Designing a minibinder against 2-C-methyl-D-erythritol 2,4-cyclodiphosphate synthase

A methionine at the very end of the chain marks this site on the bacterial enzyme 2-C-methyl-D-erythritol 2,4-cyclodiphosphate synthase. Near it lie an arginine, two strand cysteines and a loop carrying asparagine and aspartate. All structures and binding effects here are calculated, and only experiments could confirm them.

Target sequence: MHKLTFASDFQPSAPPVRVGTGYDVHRLVEGEELWLCGIRIEHSHGLSGHSDADVAIHALVDAMLGAIGAGDIGQHFPPSDPQWRGVSSDRFLIHAGNLVANAGYCLGNADITIICESPRLGPHREAMRARLAEILNVDPAVIAVKATTTEKLGFTGRSEGIAAQAAVCLCRM

Starting binder, 81 residues: MSAEERVRRLLRRLHRLVNRLQELVEKGDKKKNKKEIDRLIREAERVIREAKKLANSSNQFAARIPARQFEFRVRRIKRRL

Predicted structure:
Amino acid sequence: MHKLTFASDFQPSAPPVRVGTGYDVHRLVEGEELWLCGIRIEHSHGLSGHSDADVAIHALVDAMLGAIGAGDIGQHFPPSDPQWRGVSSDRFLIHAGNLVANAGYCLGNADITIICESPRLGPHREAMRARLAEILNVDPAVIAVKATTTEKLGFTGRSEGIAAQAAVCLCRM
Amino acid sequence: MSAEERVRRLLRRLHRLVNRLQELVEKGDKKKNKKEIDRLIREAERVIREAKKLANSSNQFAARIPARQFEFRVRRIKRRL
Repeated sequence: MHKLTFASDFQPSAPPVRVGTGYDVHRLVEGEELWLCGIRIEHSHGLSGHSDADVAIHALVDAMLGAIGAGDIGQHFPPSDPQWRGVSSDRFLIHAGNLVANAGYCLGNADITIICESPRLGPHREAMRARLAEILNVDPAVIAVKATTTEKLGFTGRSEGIAAQAAVCLCRM
Repeated sequence: MSAEERVRRLLRRLHRLVNRLQELVEKGDKKKNKKEIDRLIREAERVIREAKKLANSSNQFAARIPARQFEFRVRRIKRRL
């Protein structure tokens, strides 16, 4: 039998830095609107889901929730809750930002990678970055948006869906 | 109290000041609230300078990040006036 023993008179303070990650995938469907990072991108296909299916915002929300130990997007914005049904993903992101602030943290930086074979996202990166910063009310300098392909390999390479991953660093206030 | 604790108190004060300022600008009449808005801006800028100075002199470099975020928010609010 083993156990960890900590001194009973020690009360560690909240960490000055917290890290979270998120990952999400949505299917590409012909005729749907494509929303990424809170902007609409003209394309023949869009992402399917119960909302605008903004896979990049969803990954970012998961990263922020994970960084404060508050679970994931499905726990906070279940499709069955009428309050959140049909709500655009920017509202989820605002709510996550409020939860982070209420936990006593601010966003130090966020780094988002969108795995997308088509359409090309390079021309949209600055608009995406600016929109996310607007939603979170942060300096755009702390937001990075990157796009990559998977070289026509796998479901992203076959354009069956778009994936996004996010990492955040939170700083204690 | 310690320098660390004092920096954190300044940052919590900034959180309240900047949120109040944001609320007045977004939900209120900017012309009717001008005196309060101007007062809040001056106070927030003073506390930002104090927090940065104390964080620097006490080697609390991580505390500079939230101070800069509050500074950005104040500048953004000022541009909307």

The binder's first helix meets target R172, M173 and N137. Its third helix lies against target C106, L107, C171, M173 and the stretch from N137 to P140. Every mutation is in the binder, and each mutant is made from, and compared with, the best design so far.

Q: What happens with R to Q at position 8, H to V at 15 and Q to I at 69?

A: Predicted binding is greatly reduced, and no reliable bound structure emerges. Binder R8 rests on target R172 and hydrogen-bonds to the backbone of M173, H15 grazes target A101 and M173, and Q69 hydrogen-bonds to the target's L107 backbone. Isoleucine's side chain cannot make that bond, which may contribute.

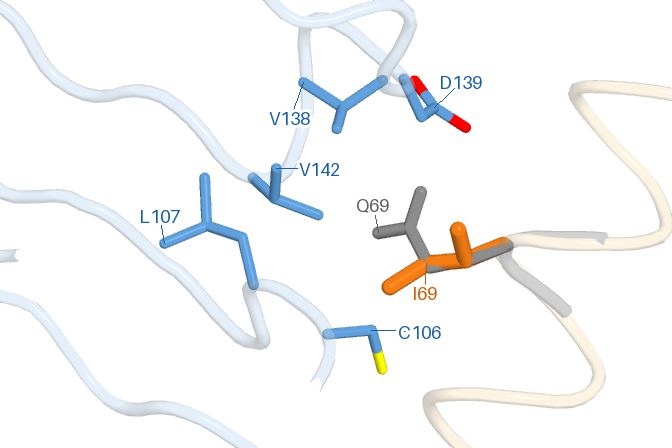
Q to I at binder position 69 near target C106, L107, V138, D139 and V142, with the old side chain gray, the new one orange and target residues blue. Each close-up shows one of several predicted models, with close polar atoms joined by dashes; a bond that most other predictions lack is treated as absent in the text.

Q: How about L to F at position 11, I to A at 65 and P to D at 66?

A: This is a large predicted loss, with the binder's placement uncertain. The original residues cover target M173, C171 and C106. Alanine offers less nonpolar surface and aspartate brings charge to a greasy patch, both plausible costs.

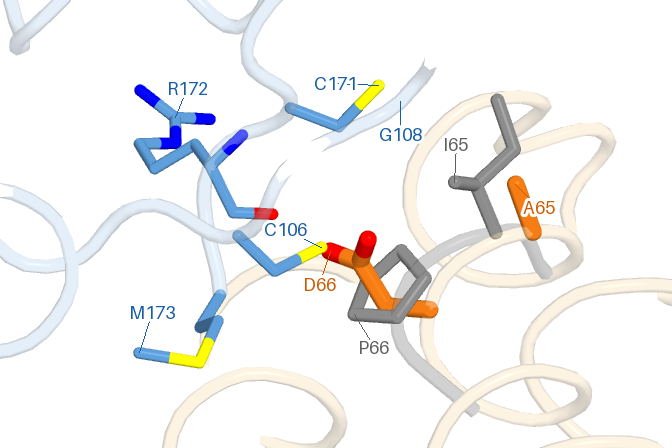
P to D at 66 and I to A at 65, laid onto the earlier design's pose, near target C106, C171 and M173.

Q: What comes of L to N at position 11 with F to W at 72?

A: Predicted affinity rises sharply, making this the best design so far. Binder N11 touches target M173, as leucine does. W72 keeps phenylalanine's contacts with target V138, D139 and P140 and also reaches N137. The larger ring may cover this stretch better, but the two mutations share the credit.

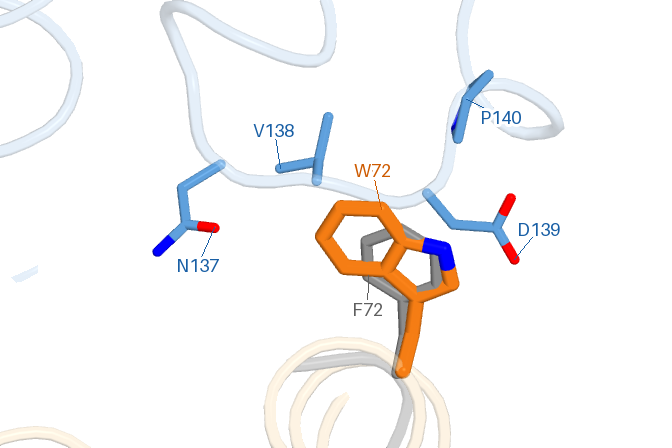
F to W at 72 beside target N137, V138, D139 and P140.

Q: What about I to V at position 65, P to V at 66 and R to K at 80?

A: The mutant scores far below the best design so far and has no dependable pose. Binder I65 sits on target C171, P66 sits on C106 and M173, and R80 makes no lasting contact. Valine keeps both packing positions nonpolar, so the contacts offer no clear explanation.

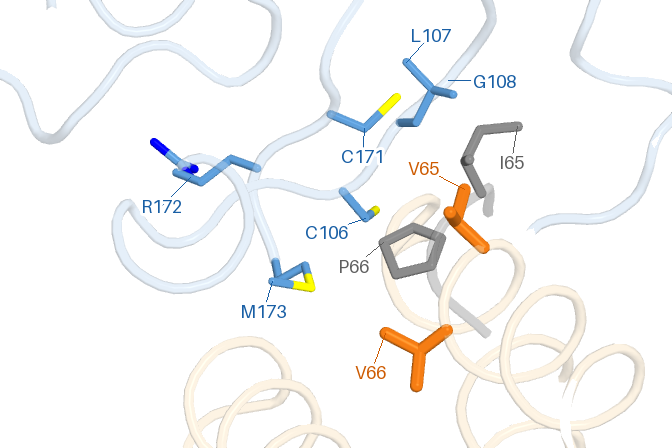
I to V at 65 and P to V at 66 near target C106, C171 and M173.

Q: How do E to D at position 4, Q to E at 22 and W to F at 72 fare?

A: Predicted affinity falls steeply, and the complex cannot be modelled with confidence. Binder E4 has no stable partner, Q22 hydrogen-bonds to target N137, and W72 spans target N137 to P140. The smaller ring might cover less, but its part cannot be separated from the others.

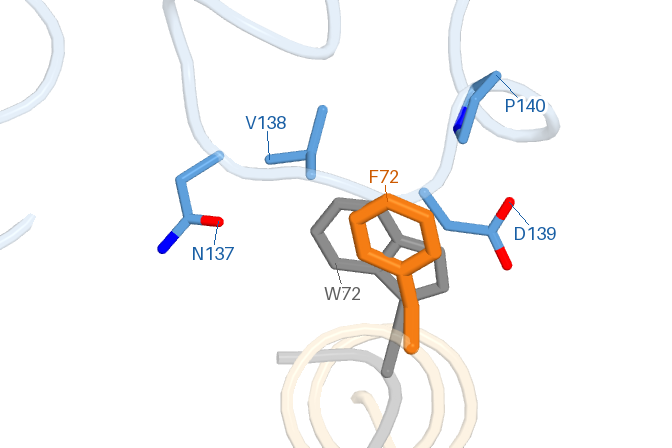
W to F at 72 beside target N137 through P140.

Q: What follows from E to D at position 4, H to F at 15 and P to V at 66?

A: There is a predicted gain, and all three are carried forward. Binder D4 forms a salt bridge with target R172, which E4 does not hold. Where histidine only brushes target A101, F15 settles against both A101 and M173. V66 adds target C171 to proline's contacts with C106 and M173, although binder N11 leaves M173. Fuller nonpolar coverage and the charge pair could both help.

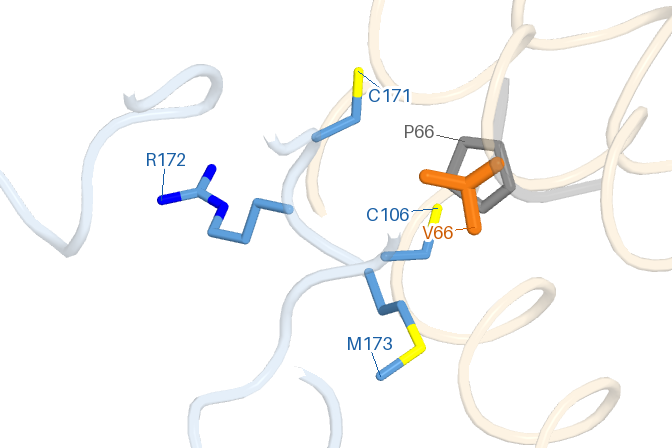
P to V at 66 near target C106, C171, R172 and M173.

Q: What is the effect of R to K at position 8, F to L at 15 and F to E at 70?

A: The combination is predicted to be very harmful, leaving no trustworthy pose. All three original residues lie against target M173, with R8 also on R172 and F15 on A101. Removing two aromatic rings and adding a carboxylate probably suits the methionine poorly.

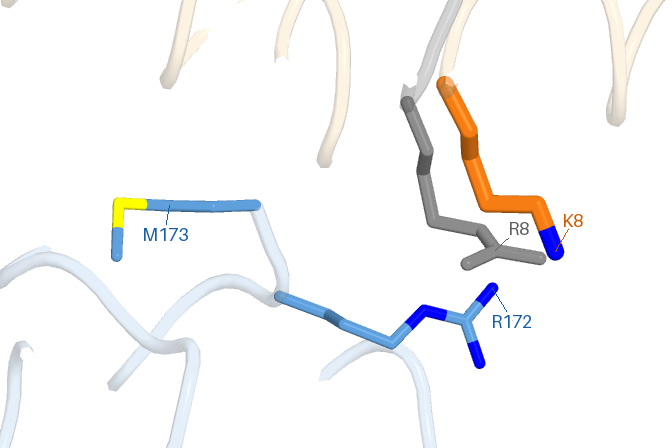
R to K at 8 beside target R172 and M173.

Q: And R to K at position 8, A to P at 62 and R to G at 73?

A: Predicted binding is much reduced, and the bound arrangement is unresolved. Binder R8 leans on target R172 and M173, A62 nestles against target P16 and C171, and R73 skims target N137. Proline and glycine both tend to destabilize helices, so the third helix itself may suffer.

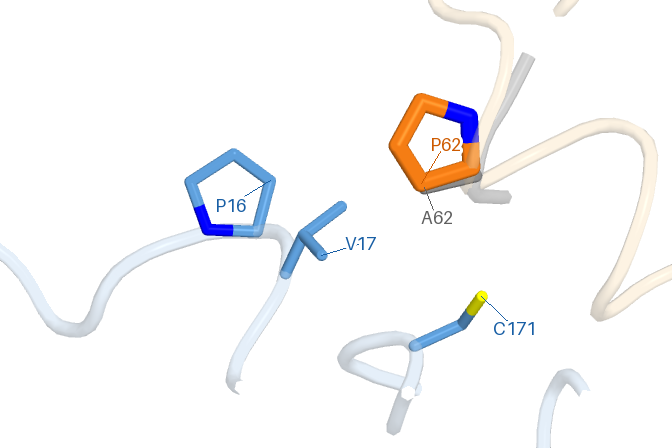
A to P at 62 near target P16, V17 and C171.

Q: What do R to K at position 8, F to L at 15 and R to K at 73 do?

A: They bring a large predicted loss, with no convincing pose. The charges are preserved, so shape may matter. Lysine lacks the flat guanidinium group that could help binder R8 lie against target R172 despite their like charges, and leucine lacks the ring that F15 sets against target M173.

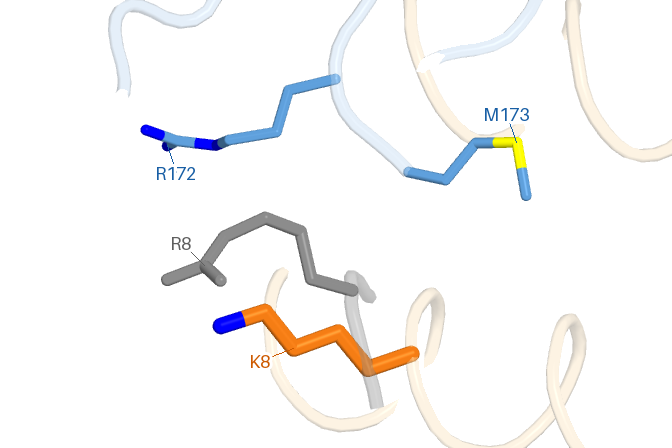
R to K at 8 next to target R172 and M173.

Q: Where do A to V at position 62 and R to Y at 73 lead?

A: The pair scores well below the best design so far. Binder Y73 packs against target N137 and hydrogen-bonds to it, far more than arginine does. However, V62 keeps only target C171 and loses P16, binder residues 65 and 66 leave C171, and Q22 loses its bond to N137. The added bulk may shift the binder, trading established contacts for new ones.

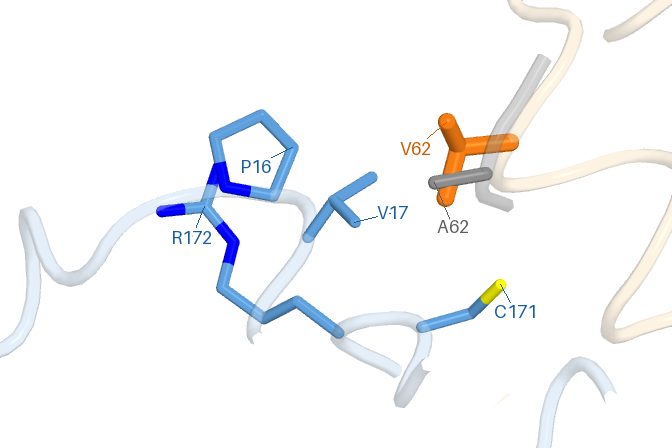
A to V at 62 near target P16, V17, C171 and R172.

Q: How does the design respond to Q to E at position 22, N to G at 59 and W to F at 72?

A: Predicted binding is essentially unchanged, and the mutant is not kept. Binder E22 preserves the hydrogen bond to target N137, and loop position 59 stays out of steady contact. F72 gives up N137 but still covers target V138 to P140. Tryptophan therefore seems dispensable in this setting, even though the mutations at 22 and 72 also appear in an earlier large predicted loss.

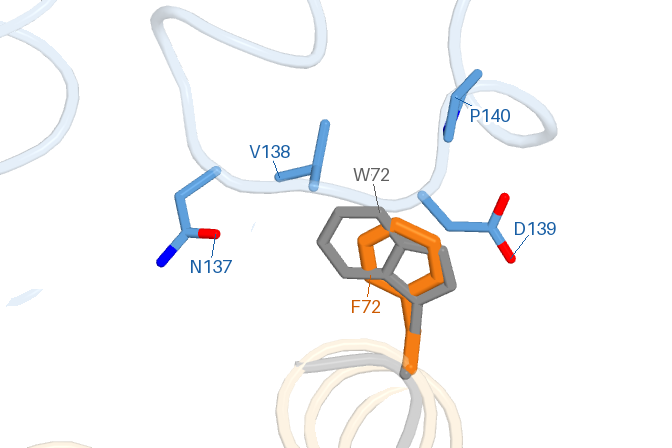
W to F at 72 alongside target N137, V138, D139 and P140.

Q: What results from F to M at position 15, R to K at 73 and R to L at 76?

A: Predicted affinity drops a long way, and no pose is reliable. Binder F15 covers target A101 and M173, while R73 grazes target N137 and R76 hydrogen-bonds to it. Leucine cannot supply that bond, and flexible methionine may be a poor substitute for a rigid ring.

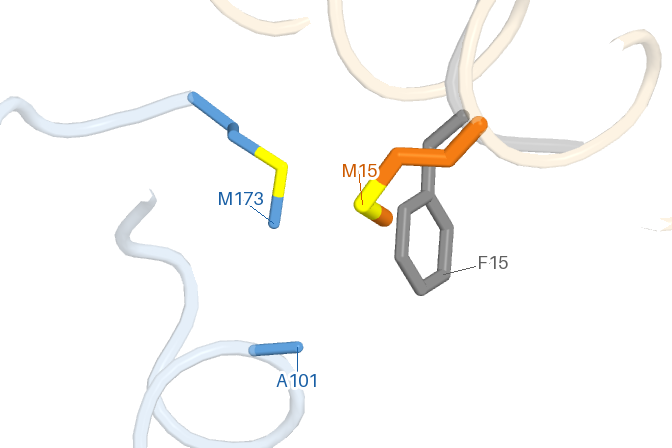
F to M at 15, laid onto the earlier design's pose, near target A101 and M173.

Q: What about Q to E at position 22, I to V at 48 and I to V at 65?

A: Predicted binding is improved, and this becomes the best design so far. Binder E22 bonds to target N137 as glutamine does, V65 stays on target C171, and position 48 in the second helix has no steady target contact either way. A carboxylate may accept asparagine's hydrogen bond more strongly, but the unchanged partners leave the gain unexplained.

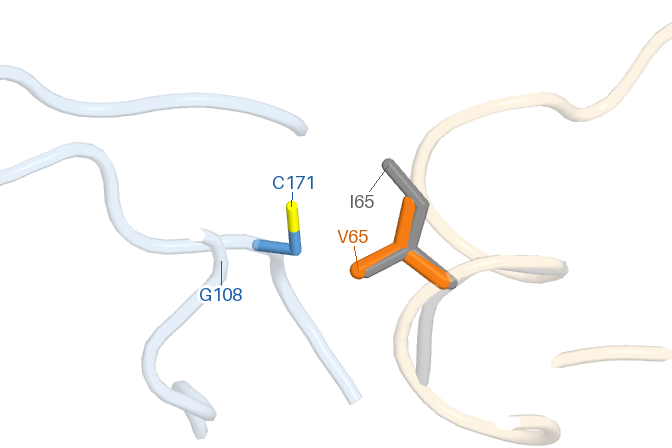
I to V at 65 near target G108 and C171.

Q: How do S to A at position 57, N to G at 59 and R to K at 76 compare?

A: Together they are predicted to be harmless but no better, and are not carried forward. Binder positions 57 and 59 hold no target contact before or after. K76 hydrogen-bonds to target N137, which R76 only brushes in the best design so far, yet the added bond comes with no net benefit.

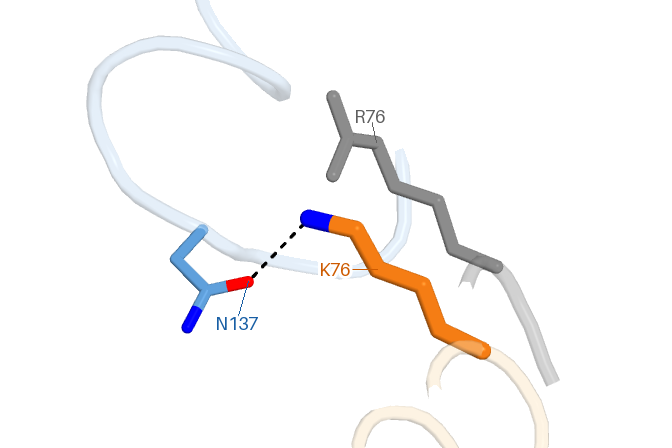
R to K at 76 beside target N137.

Q: What happens with F to M at position 15, A to S at 62 and R to E at 73?

A: The result is a large predicted loss without a credible pose. Binder F15 lies on target M173, A62 lies on target P16 and C171, and R73 is at the edge of target N137. Losing the ring, adding a hydroxyl at a nonpolar contact and reversing a charge are all possible causes.

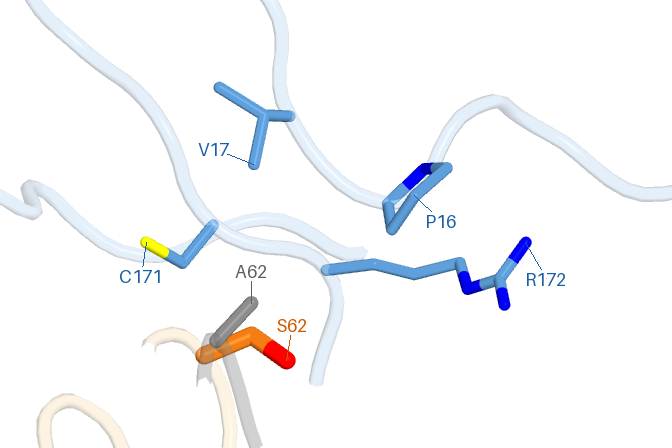
A to S at 62 near target P16, V17, C171 and R172.

Q: How do R to A at position 8, V to L at 66 and R to M at 76 turn out?

A: Predicted affinity falls heavily. Binder A8 loses arginine's contact with target R172 and scarcely reaches M173, and M76 loses the light touch on target N137. L66 retains valine's target partners C106, C171 and M173, but binder Q69 leaves C106 and F70 leaves M173. A shorter residue at 8 or a bulkier one at 66 could loosen the packing around the methionine.

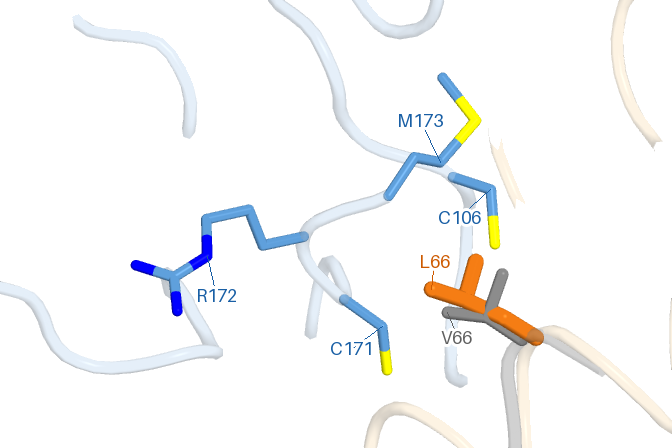
V to L at 66 near target C106, C171, R172 and M173.

Q: What comes of F to V at position 15, E to D at 22 and V to L at 65?

A: The mutant scores far below the best design so far, with its placement in doubt. Valine may be too small to replace binder F15 on target M173, aspartate too short to reach target N137 as E22 does, and leucine the wrong shape to replace V65 on target C171.

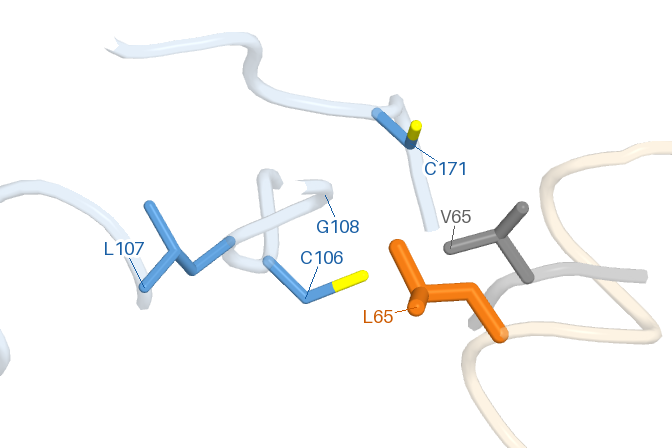
V to L at 65 near target C106, L107, G108 and C171.

The best design overall has a confidently modelled interface and far better predicted binding than the start. It carries D4, N11, F15, E22, V48, V65, V66 and W72.

Final sequence: MSADERVRRLNRRLFRLVNRLEELVEKGDKKKNKKEIDRLIREAERVVREAKKLANSSNQFAARVVARQFEWRVRRIKRRL

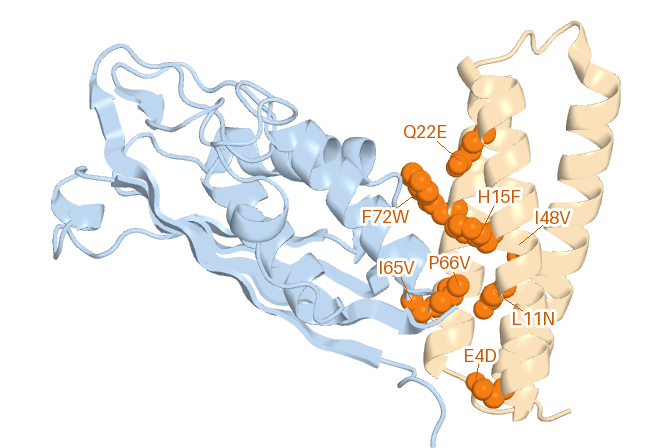
The final complex, with the target pale blue, the binder pale orange and side chains that differ from the start as orange spheres.

The predictions favor nonpolar coverage of target M173, C171 and C106, though no mutation is tested alone. That means phenylalanines at binder positions 15 and 70, compact valines at 65 and 66, and alanine at 62 against target P16 and C171. They also favor arginine at 8 against target R172 and M173, and an aromatic ring at 72 over target V138 to P140, where tryptophan reaches N137 too. Polar partners complete the interface: glutamate at 22 bonds to target N137, and glutamine at 69, which in the final model rests on target C106, bonds to the backbone of D139.

The predictions argue against charged side chains at 66 or 70, anything larger than alanine at 62, and losing the ring at 15. Every mutant that replaces binder R8 or R73 also scores far lower, even with lysine, so both arginines are safest left in place.